Substitutions in a minibinder against a CopG domain protein

The starting design is a helical minibinder of 94 residues. It rests mainly by its first two helices on a helical surface of its target, a bacterial ribbon-helix-helix protein CopG domain-containing protein.

Target sequence: MEEMYSCDEPVGQRDRISIDVSDLREQIEQCRDDAAWSELPLSAKIRVLVKERLAELSPDKSSSFDS

Starting binder sequence: SENSSEEDEKIERIAKTLAELLFVLAVEDPDEAEELAEEIVEKLKKNRRLFRKFIREFERLFEENRDKLAKENPEALAAMERILRYLKRALRAS

Structure prediction before any mutation:
Amino acid sequence: MEEMYSCDEPVGQRDRISIDVSDLREQIEQCRDDAAWSELPLSAKIRVLVKERLAELSPDKSSSFDS
Amino acid sequence: SENSSEEDEKIERIAKTLAELLFVLAVEDPDEAEELAEEIVEKLKKNRRLFRKFIREFERLFEENRDKLAKENPEALAAMERILRYLKRALRAS
């Protein structure tokens, strides 16, 4: 789970890469391959990934939980 | 940590990923996408550079798919227009 979109997108390098919801959906469904992931609906998968990305913005995660 | 270039790469990666995730959700479940947009704004409003980049990435995805969405999923198109308007207003207010 290091980088879901880490590859260098080659805009205009070969053929134009078409952005399609189906391509993104497939990446989300396949980014983890455990049984728990396959049981989650897509909206739940998306919320997990969003929370993980937002967690990267808080380097002081070891500080007090609510204070 | 040592220079700002690592932070810039992280900002761009996170902004693009968040925008793509929100875009996919808006197609699948527009009401959930509007809720997720509010959650993202709450977390990003203190990080204006990331917030700006996130909005630009989401707008790019919307414009690139506008014609397809209008034909295939006008409800998603309408939700994305509302989300984009909300994001831009939230940026101005932050």

Every structure and binding verdict here comes from computation rather than experiment.

Binder Leu18, Leu21, Val24 and Leu25 in helix 1 cover a largely nonpolar patch that includes target Ile28, Ile46 and Val50. Binder Glu28 forms a salt bridge with target Arg25, while binder Glu32, Glu35 and Glu39 in helix 2 pair with target Arg47. All substitutions are in the binder, and target residues are labelled as such. Each mutant is made from and compared with the reference, the best design so far.

1. Q: Is Glu28→Phe + Ile40→Lys + Lys43→Arg predicted to bind at least as well as the reference? A: No, it falls far short. In the reference, Glu28 pairs with target Arg25, while Ile40 and Lys43 touch target Val50 and Leu54, respectively. The mutant cannot be placed reliably, so its contacts are unknown, but losing a salt bridge and putting a charge beside a valine could both hurt.

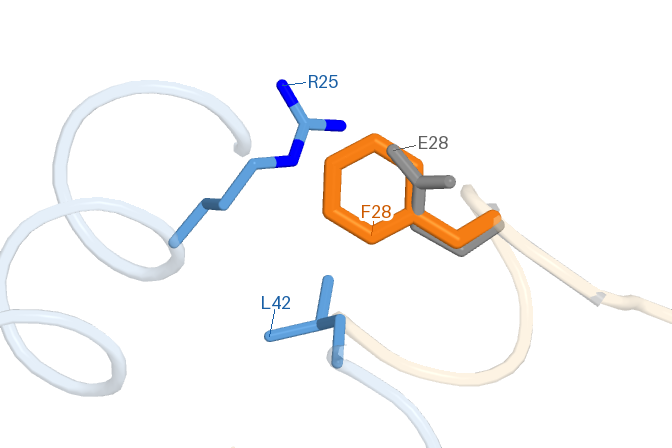
Glu28→Phe overlaid on the reference pose, with the old side chain gray, the new one orange, and target Arg25 and Leu42 blue. In every panel, a dashed line is a polar contact in that particular model; the text follows the consensus of the predictions, so the two can differ.

2. Q: Does Lys10→His + Glu28→Gln + Leu50→Arg favour or disfavour predicted binding? A: It strongly disfavours it, and no dependable complex emerges. Glutamine lacks the charge that paired Glu28 with target Arg25. Lys10's hydrogen bond to the backbone of target Glu56 and Leu50's nonpolar contact with target Leu57 are also at risk.

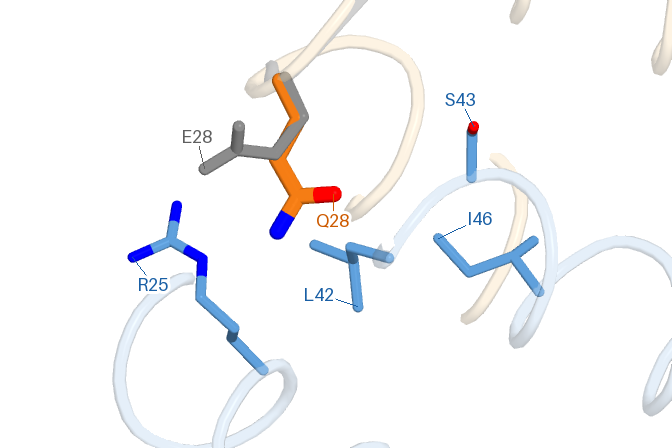
Glu28→Gln overlaid on the reference pose, near target Arg25, Leu42, Ser43 and Ile46.

3. Q: What does Glu28→Arg + Glu35→Gln + Glu64→Arg do to predicted affinity? A: It lowers it sharply, leaving the binder's placement uncertain. Glu28 and Glu35 paired with target Arg25 and Arg47, whereas Glu64 only grazed target Ile19. A more positive binder face probably suits those arginines poorly.

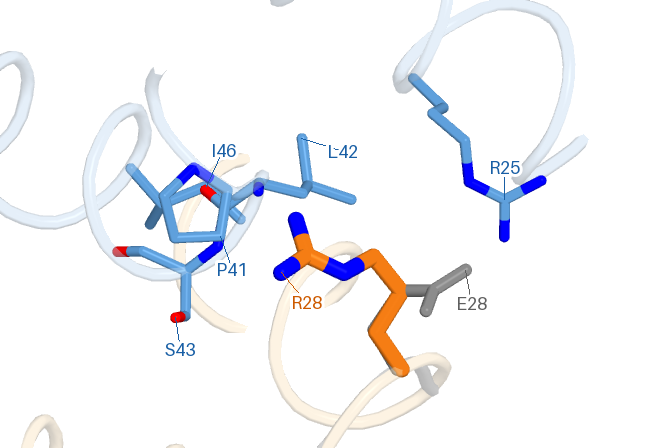
Glu28→Arg overlaid on the reference pose, near target Arg25, Pro41 and Leu42.

4. Q: Is Val27→Met + Glu39→Gln + Ile40→Val deleterious to modelled binding? A: Yes, severely. Val27 and Ile40 rested on target Val21 and Val50, and Glu39 paired with target Arg47. With no trustworthy complex to inspect, the lost charge and altered nonpolar fit are only candidate causes.

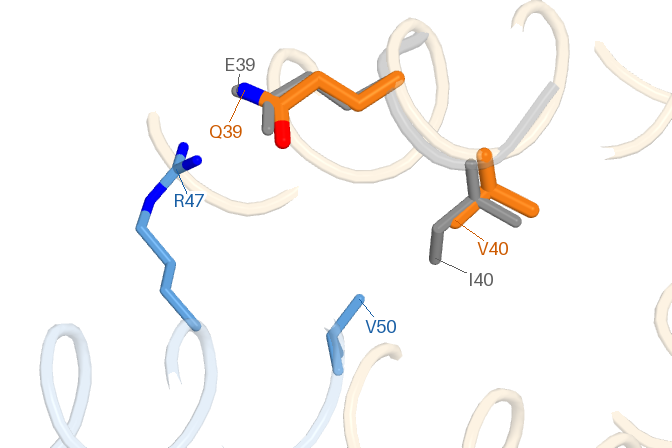
Glu39→Gln + Ile40→Val overlaid on the reference pose, beside target Arg47 and Val50.

5. Q: Does Leu25→Val + Val27→Ile + Glu39→Gln clear the bar set by the reference? A: No, predicted binding is far weaker, with no settled placement. The Glu39 charge facing target Arg47 is again removed. Shorter valine may also fail to reach target Ser43 and Ile46 as Leu25 did, while isoleucine adds bulk beside target Val21.

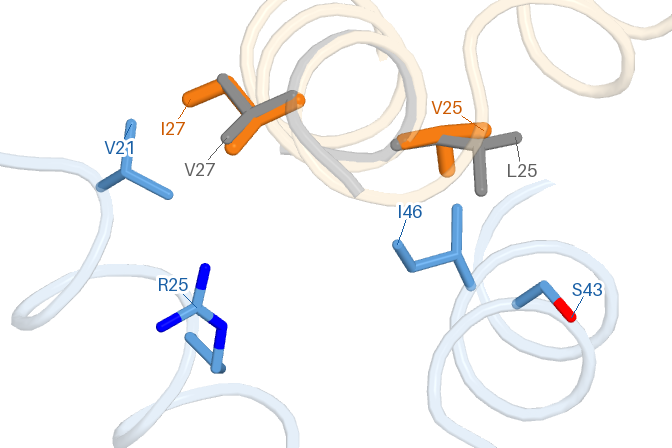
Leu25→Val + Val27→Ile overlaid on the reference pose, near target Val21, Arg25, Ser43 and Ile46.

6. Q: Is modelled binding favoured or disfavoured by Glu32→Asp + Ala78→Arg? A: It is favoured, and this mutant becomes the reference. Asp32 keeps the salt bridge to target Arg47 with a shorter side chain. Position 78, in helix 4, makes no lasting target contact before or after, so these contacts do not explain the gain.

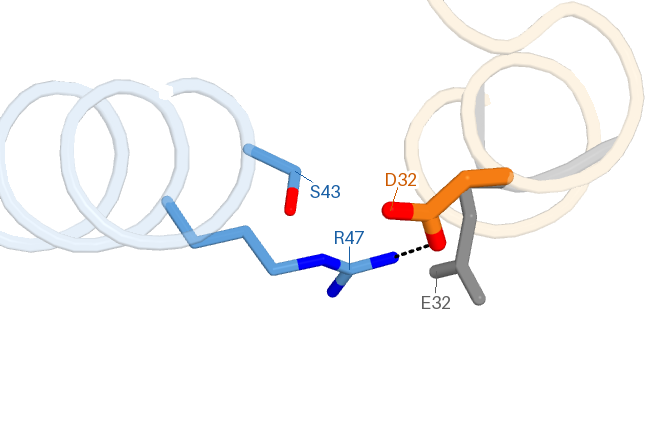
Glu32→Asp beside target Ser43 and Arg47.

7. Q: How does Glu20→Val + Glu35→Tyr affect computed affinity? A: It leaves it about unchanged, and the reference stays. Val20 lies against target Leu24 as glutamate did, and position 35 only brushes target Arg47 in either design, suggesting that neither charge is essential here. Elsewhere, Ile14 gains contact with target Arg53, Leu18 loses target Arg53 and Leu54, and Val24 loses target Ile46.

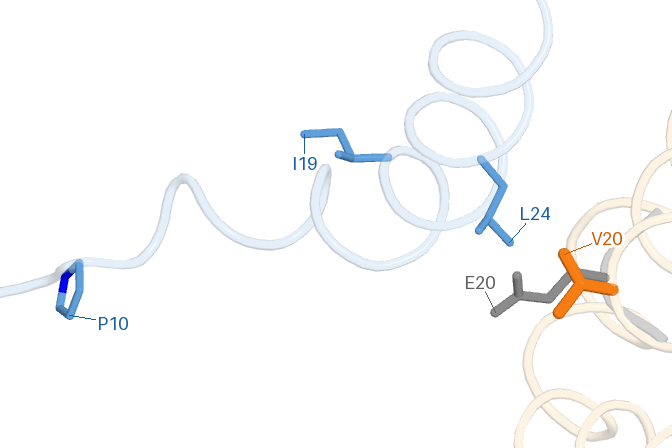
Glu20→Val with target Pro10, Ile19 and Leu24.

8. Q: Is Leu21→Met + Glu28→Gln + Leu36→Met expected to harm binding? A: Yes, greatly, and no reliable complex is found. Leu21 nestled among target Ile28, Ile46, Leu49 and Val50, and Leu36 lay against target Arg47 and Val50. Flexible methionines may fit less snugly, and position 28 again loses its charge.

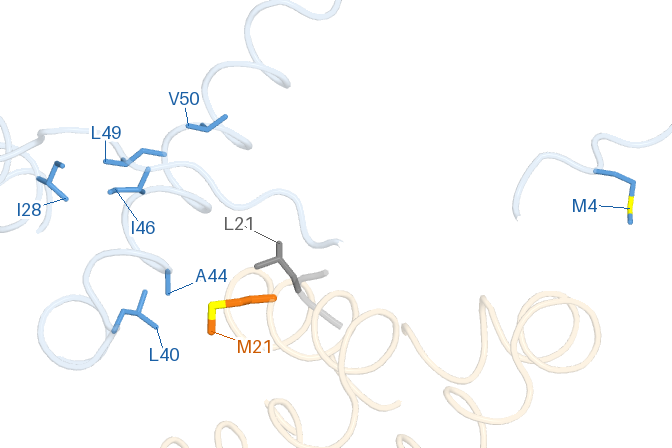
Leu21→Met among target Ile28, Ile46, Leu49 and Val50.

9. Q: Does Ser5→Glu + Lys10→Arg + Leu25→Met at least match the reference? A: No, its predicted binding falls far below, and its position is unresolved. Ser5 had no stable target contact, so the likelier causes are disturbance of Lys10's backbone hydrogen bond with target Glu56 or of Leu25's fit against target Ser43 and Ile46.

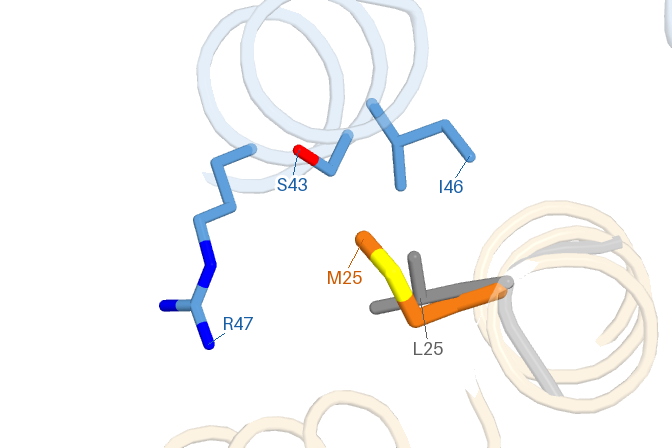
Leu25→Met overlaid on the reference pose, near target Ser43, Ile46 and Arg47.

10. Q: Does Glu28→Arg + Glu39→Leu + Glu64→Ala help or hinder predicted binding? A: It hinders it badly, giving no credible arrangement. Glu64 only skimmed target Ser18, but Glu28 and Glu39 paired with target Arg25 and Arg47. Removing both acids, and facing one arginine with another, plausibly explains the drop.

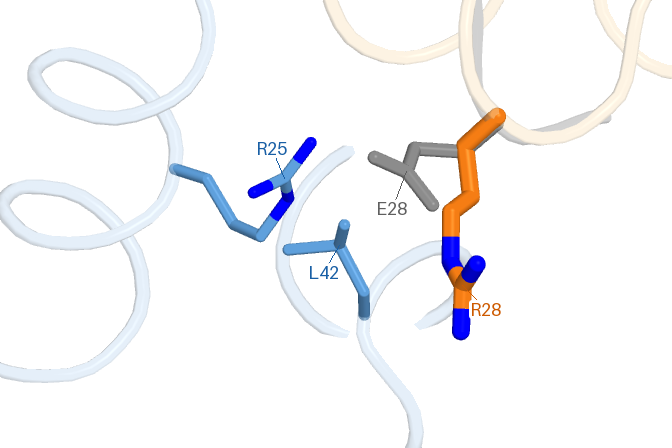
Glu28→Arg overlaid on the reference pose, beside target Arg25 and Leu42.

11. Q: What happens to predicted affinity with Arg13→Asp + Thr17→Glu + Leu18→Val? A: It falls. Glu17 keeps threonine's contact with target Arg53 and adds a salt bridge, but Val18 loses leucine's contact with that arginine, retaining target Val50 and Leu54. Position 13 trades a faint contact with target Glu56 for one with target Arg53. The smaller side chain at 18 may cost more than the bridge repays.

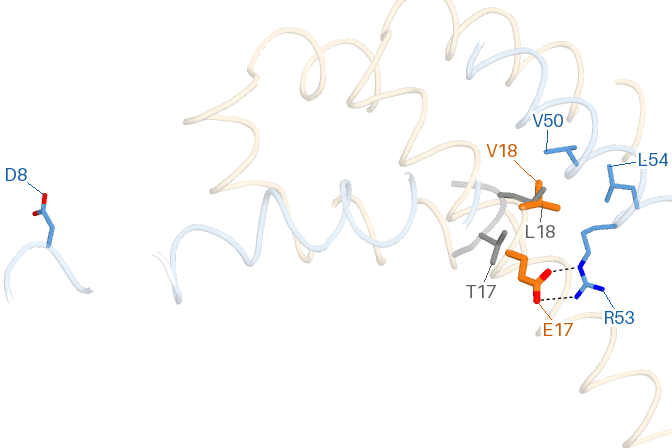
Thr17→Glu + Leu18→Val with target Val50, Arg53 and Leu54.

12. Q: Is Leu25→Arg + Leu50→Tyr deleterious to computed binding? A: Yes, highly, and the mutant has no convincing placement. Arginine brings a charge where Leu25 met target Ser43 and Ile46, close to positive target Arg47, which is probably unfavourable. Tyrosine may also be too bulky where Leu50 met target Leu57.

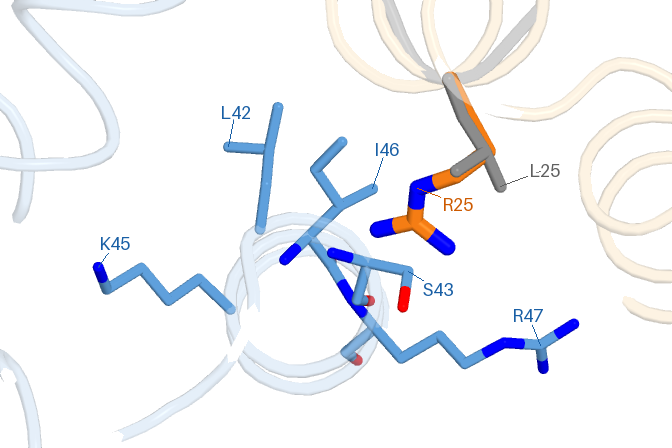
Leu25→Arg overlaid on the reference pose, near target Ser43, Lys45, Ile46 and Arg47.

13. Q: Does Leu36→Lys + Glu39→Asp + Leu50→Asn measure up to the reference? A: No, it is predicted to bind far more weakly, with uncertain geometry. Leu36 touched target Arg47 and Val50, and Leu50 touched target Leu57, so polar replacements probably sacrifice packing. Asp39 keeps its charge but may not reach target Arg47 as glutamate did.

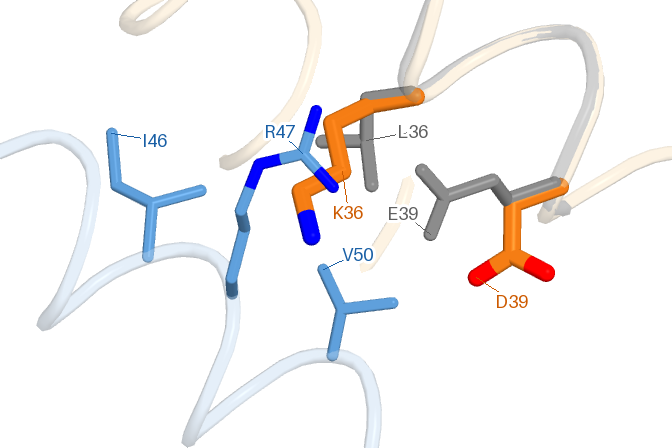
Leu36→Lys + Glu39→Asp overlaid on the reference pose, near target Ile46, Arg47 and Val50.

14. Q: Does Thr17→Asp + Asn47→Arg + Glu64→Arg favour or disfavour modelled binding? A: It favours it, and all three substitutions enter the reference. Asp17 adds a salt bridge to the existing contact with target Arg53, this time with Leu18 intact. In a binder loop, the longer Arg47 lies against target Leu57, which asparagine hardly reached. Position 64 stays marginal, moving from target Ser18 to Asp20. The new bridge and packing are plausible contributors, though neither is tested alone.

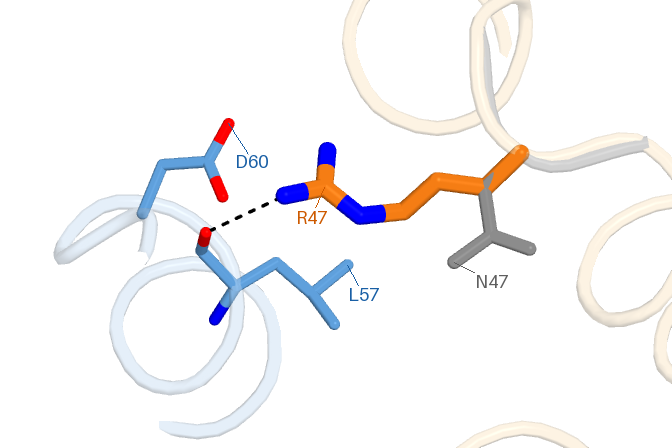
Asn47→Arg near target Leu57 and Asp60, with the earlier binder overlaid on the mutant's pose.

15. Q: What does Val24→Ile + Glu28→Phe + Leu61→Glu do to computed affinity? A: It lowers it. Ile24 keeps valine's contacts and adds target Val21. Phe28 lies against target Val21, Arg25 and Leu42 but cannot form glutamate's salt bridge, and Glu61 loses leucine's light contact with target Asp20 and Leu24. The extra packing apparently does not make up for these losses.

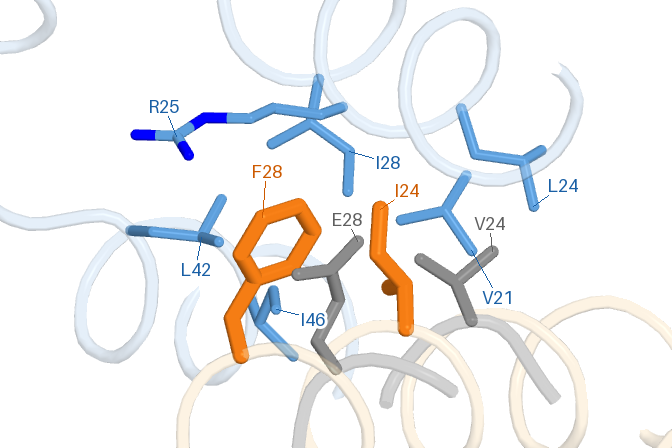
Val24→Ile + Glu28→Phe among target Val21, Leu24, Arg25, Ile28, Leu42 and Ile46.

16. Q: Is Leu18→Val + Leu44→Ile + Asn73→Glu harmful to predicted binding? A: Yes, it is deleterious. Val18 again lacks leucine's contact with target Arg53. Ile44 meets target Leu54 more fully than leucine did, and position 73 has no steady target contact either way. Both mutants carrying Val18 fare worse, which casts suspicion on it without isolating it.

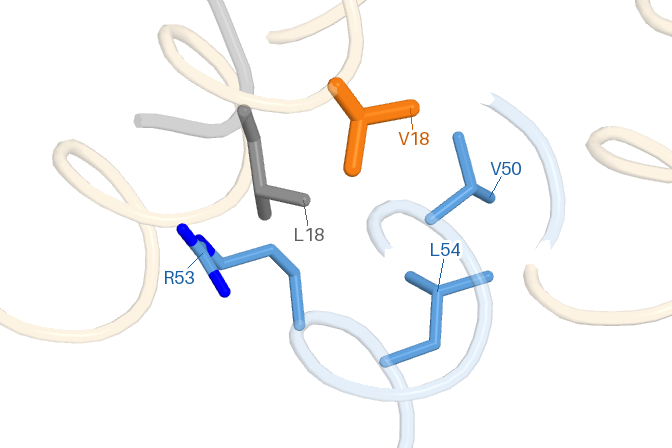
Leu18→Val beside target Val50, Arg53 and Leu54.

17. Q: Is Arg13→Leu + Ile14→Val + Glu72→Gln expected to bind as well as the reference? A: No, it falls short. In the current reference, Arg13 sits near the like charge of target Arg53 but pairs with target Glu56; leucine does neither. Val14 keeps target Leu57 and gains target Arg53, which Leu18 loses, and Gln72 gives up faint contacts with target residues 16 to 18. The missing salt bridge may be part of the cost.

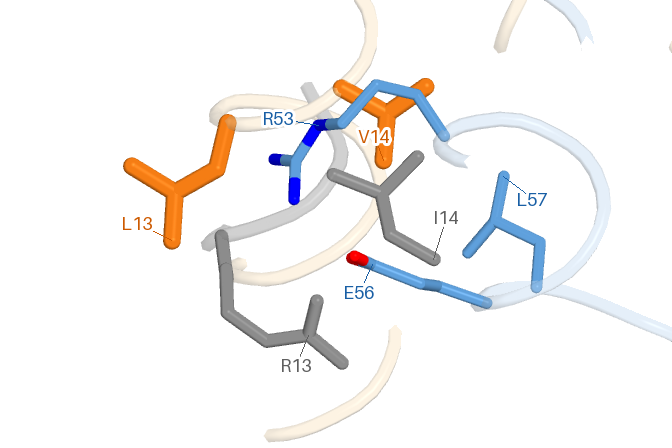
Arg13→Leu + Ile14→Val with target Arg53, Glu56 and Leu57.

18. Q: Does Val27→Asp + Glu28→Asp + Lys68→Met work for or against predicted binding? A: It works for it, and this mutant becomes the reference. Asp28 still touches target Leu42 but no longer pairs with target Arg25. Asp27 takes over that bridge and rests on target Val21, which valine only grazed in the previous reference. Val24 gains contact with target Arg25, while Met68 exchanges lysine's packing against target Ile19 for a slight touch on target Asp20. Relocating the bridge may help, but the credit cannot be divided.

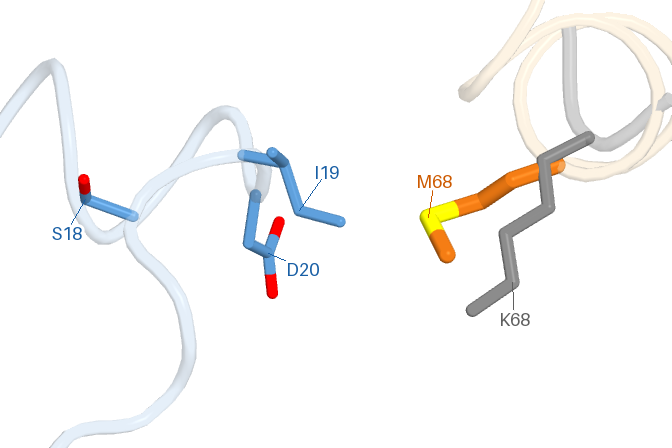
Lys68→Met near target Ser18, Ile19 and Asp20.

The best design overall is mutant 18, predicted to bind far better than the start. It carries Thr17→Asp + Val27→Asp + Glu28→Asp + Glu32→Asp + Asn47→Arg + Glu64→Arg + Lys68→Met + Ala78→Arg.

Final binder sequence: SENSSEEDEKIERIAKDLAELLFVLADDDPDDAEELAEEIVEKLKKRRRLFRKFIREFERLFERNRDMLAKENPEALRAMERILRYLKRALRAS

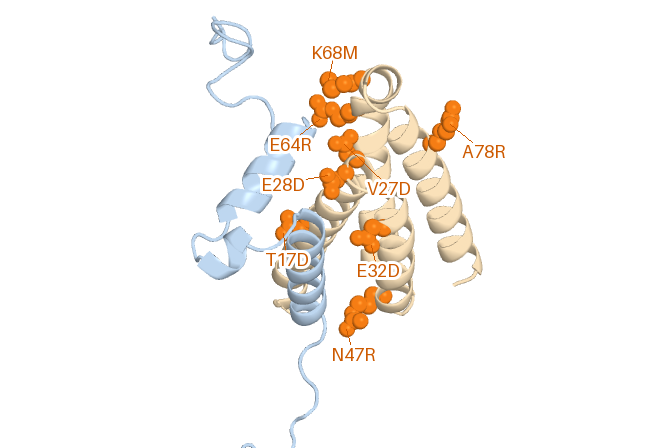
The whole final complex, with the target pale blue, the binder pale orange, and side chains that differ from the start as orange spheres.

For this target, the predictions favour a nonpolar centre bordered by acids that meet its arginines. Since substitutions always come in groups, preferences at single positions remain inferences. Binder Leu18, Leu21, Val24, Leu25, Leu36 and Ile40 carry the centre, around target Ile28, Ile46, Val50 and Leu54. Binder Ile14, Leu50 and the long side chain of Arg47 cover target Leu57.

Around that centre, the favoured pairings are binder Asp17 with target Arg53, an acid at binder position 27 or 28 with target Arg25, binder Asp32 and Glu39 with target Arg47, and binder Arg13 with target Glu56. Binder positions 20 and 35 appear tolerant. The predictions argue against leaving target Arg25 without an acidic partner, shortening Leu18, replacing Leu25 or Glu39, or putting charged or polar side chains at binder positions 36, 40 and 50.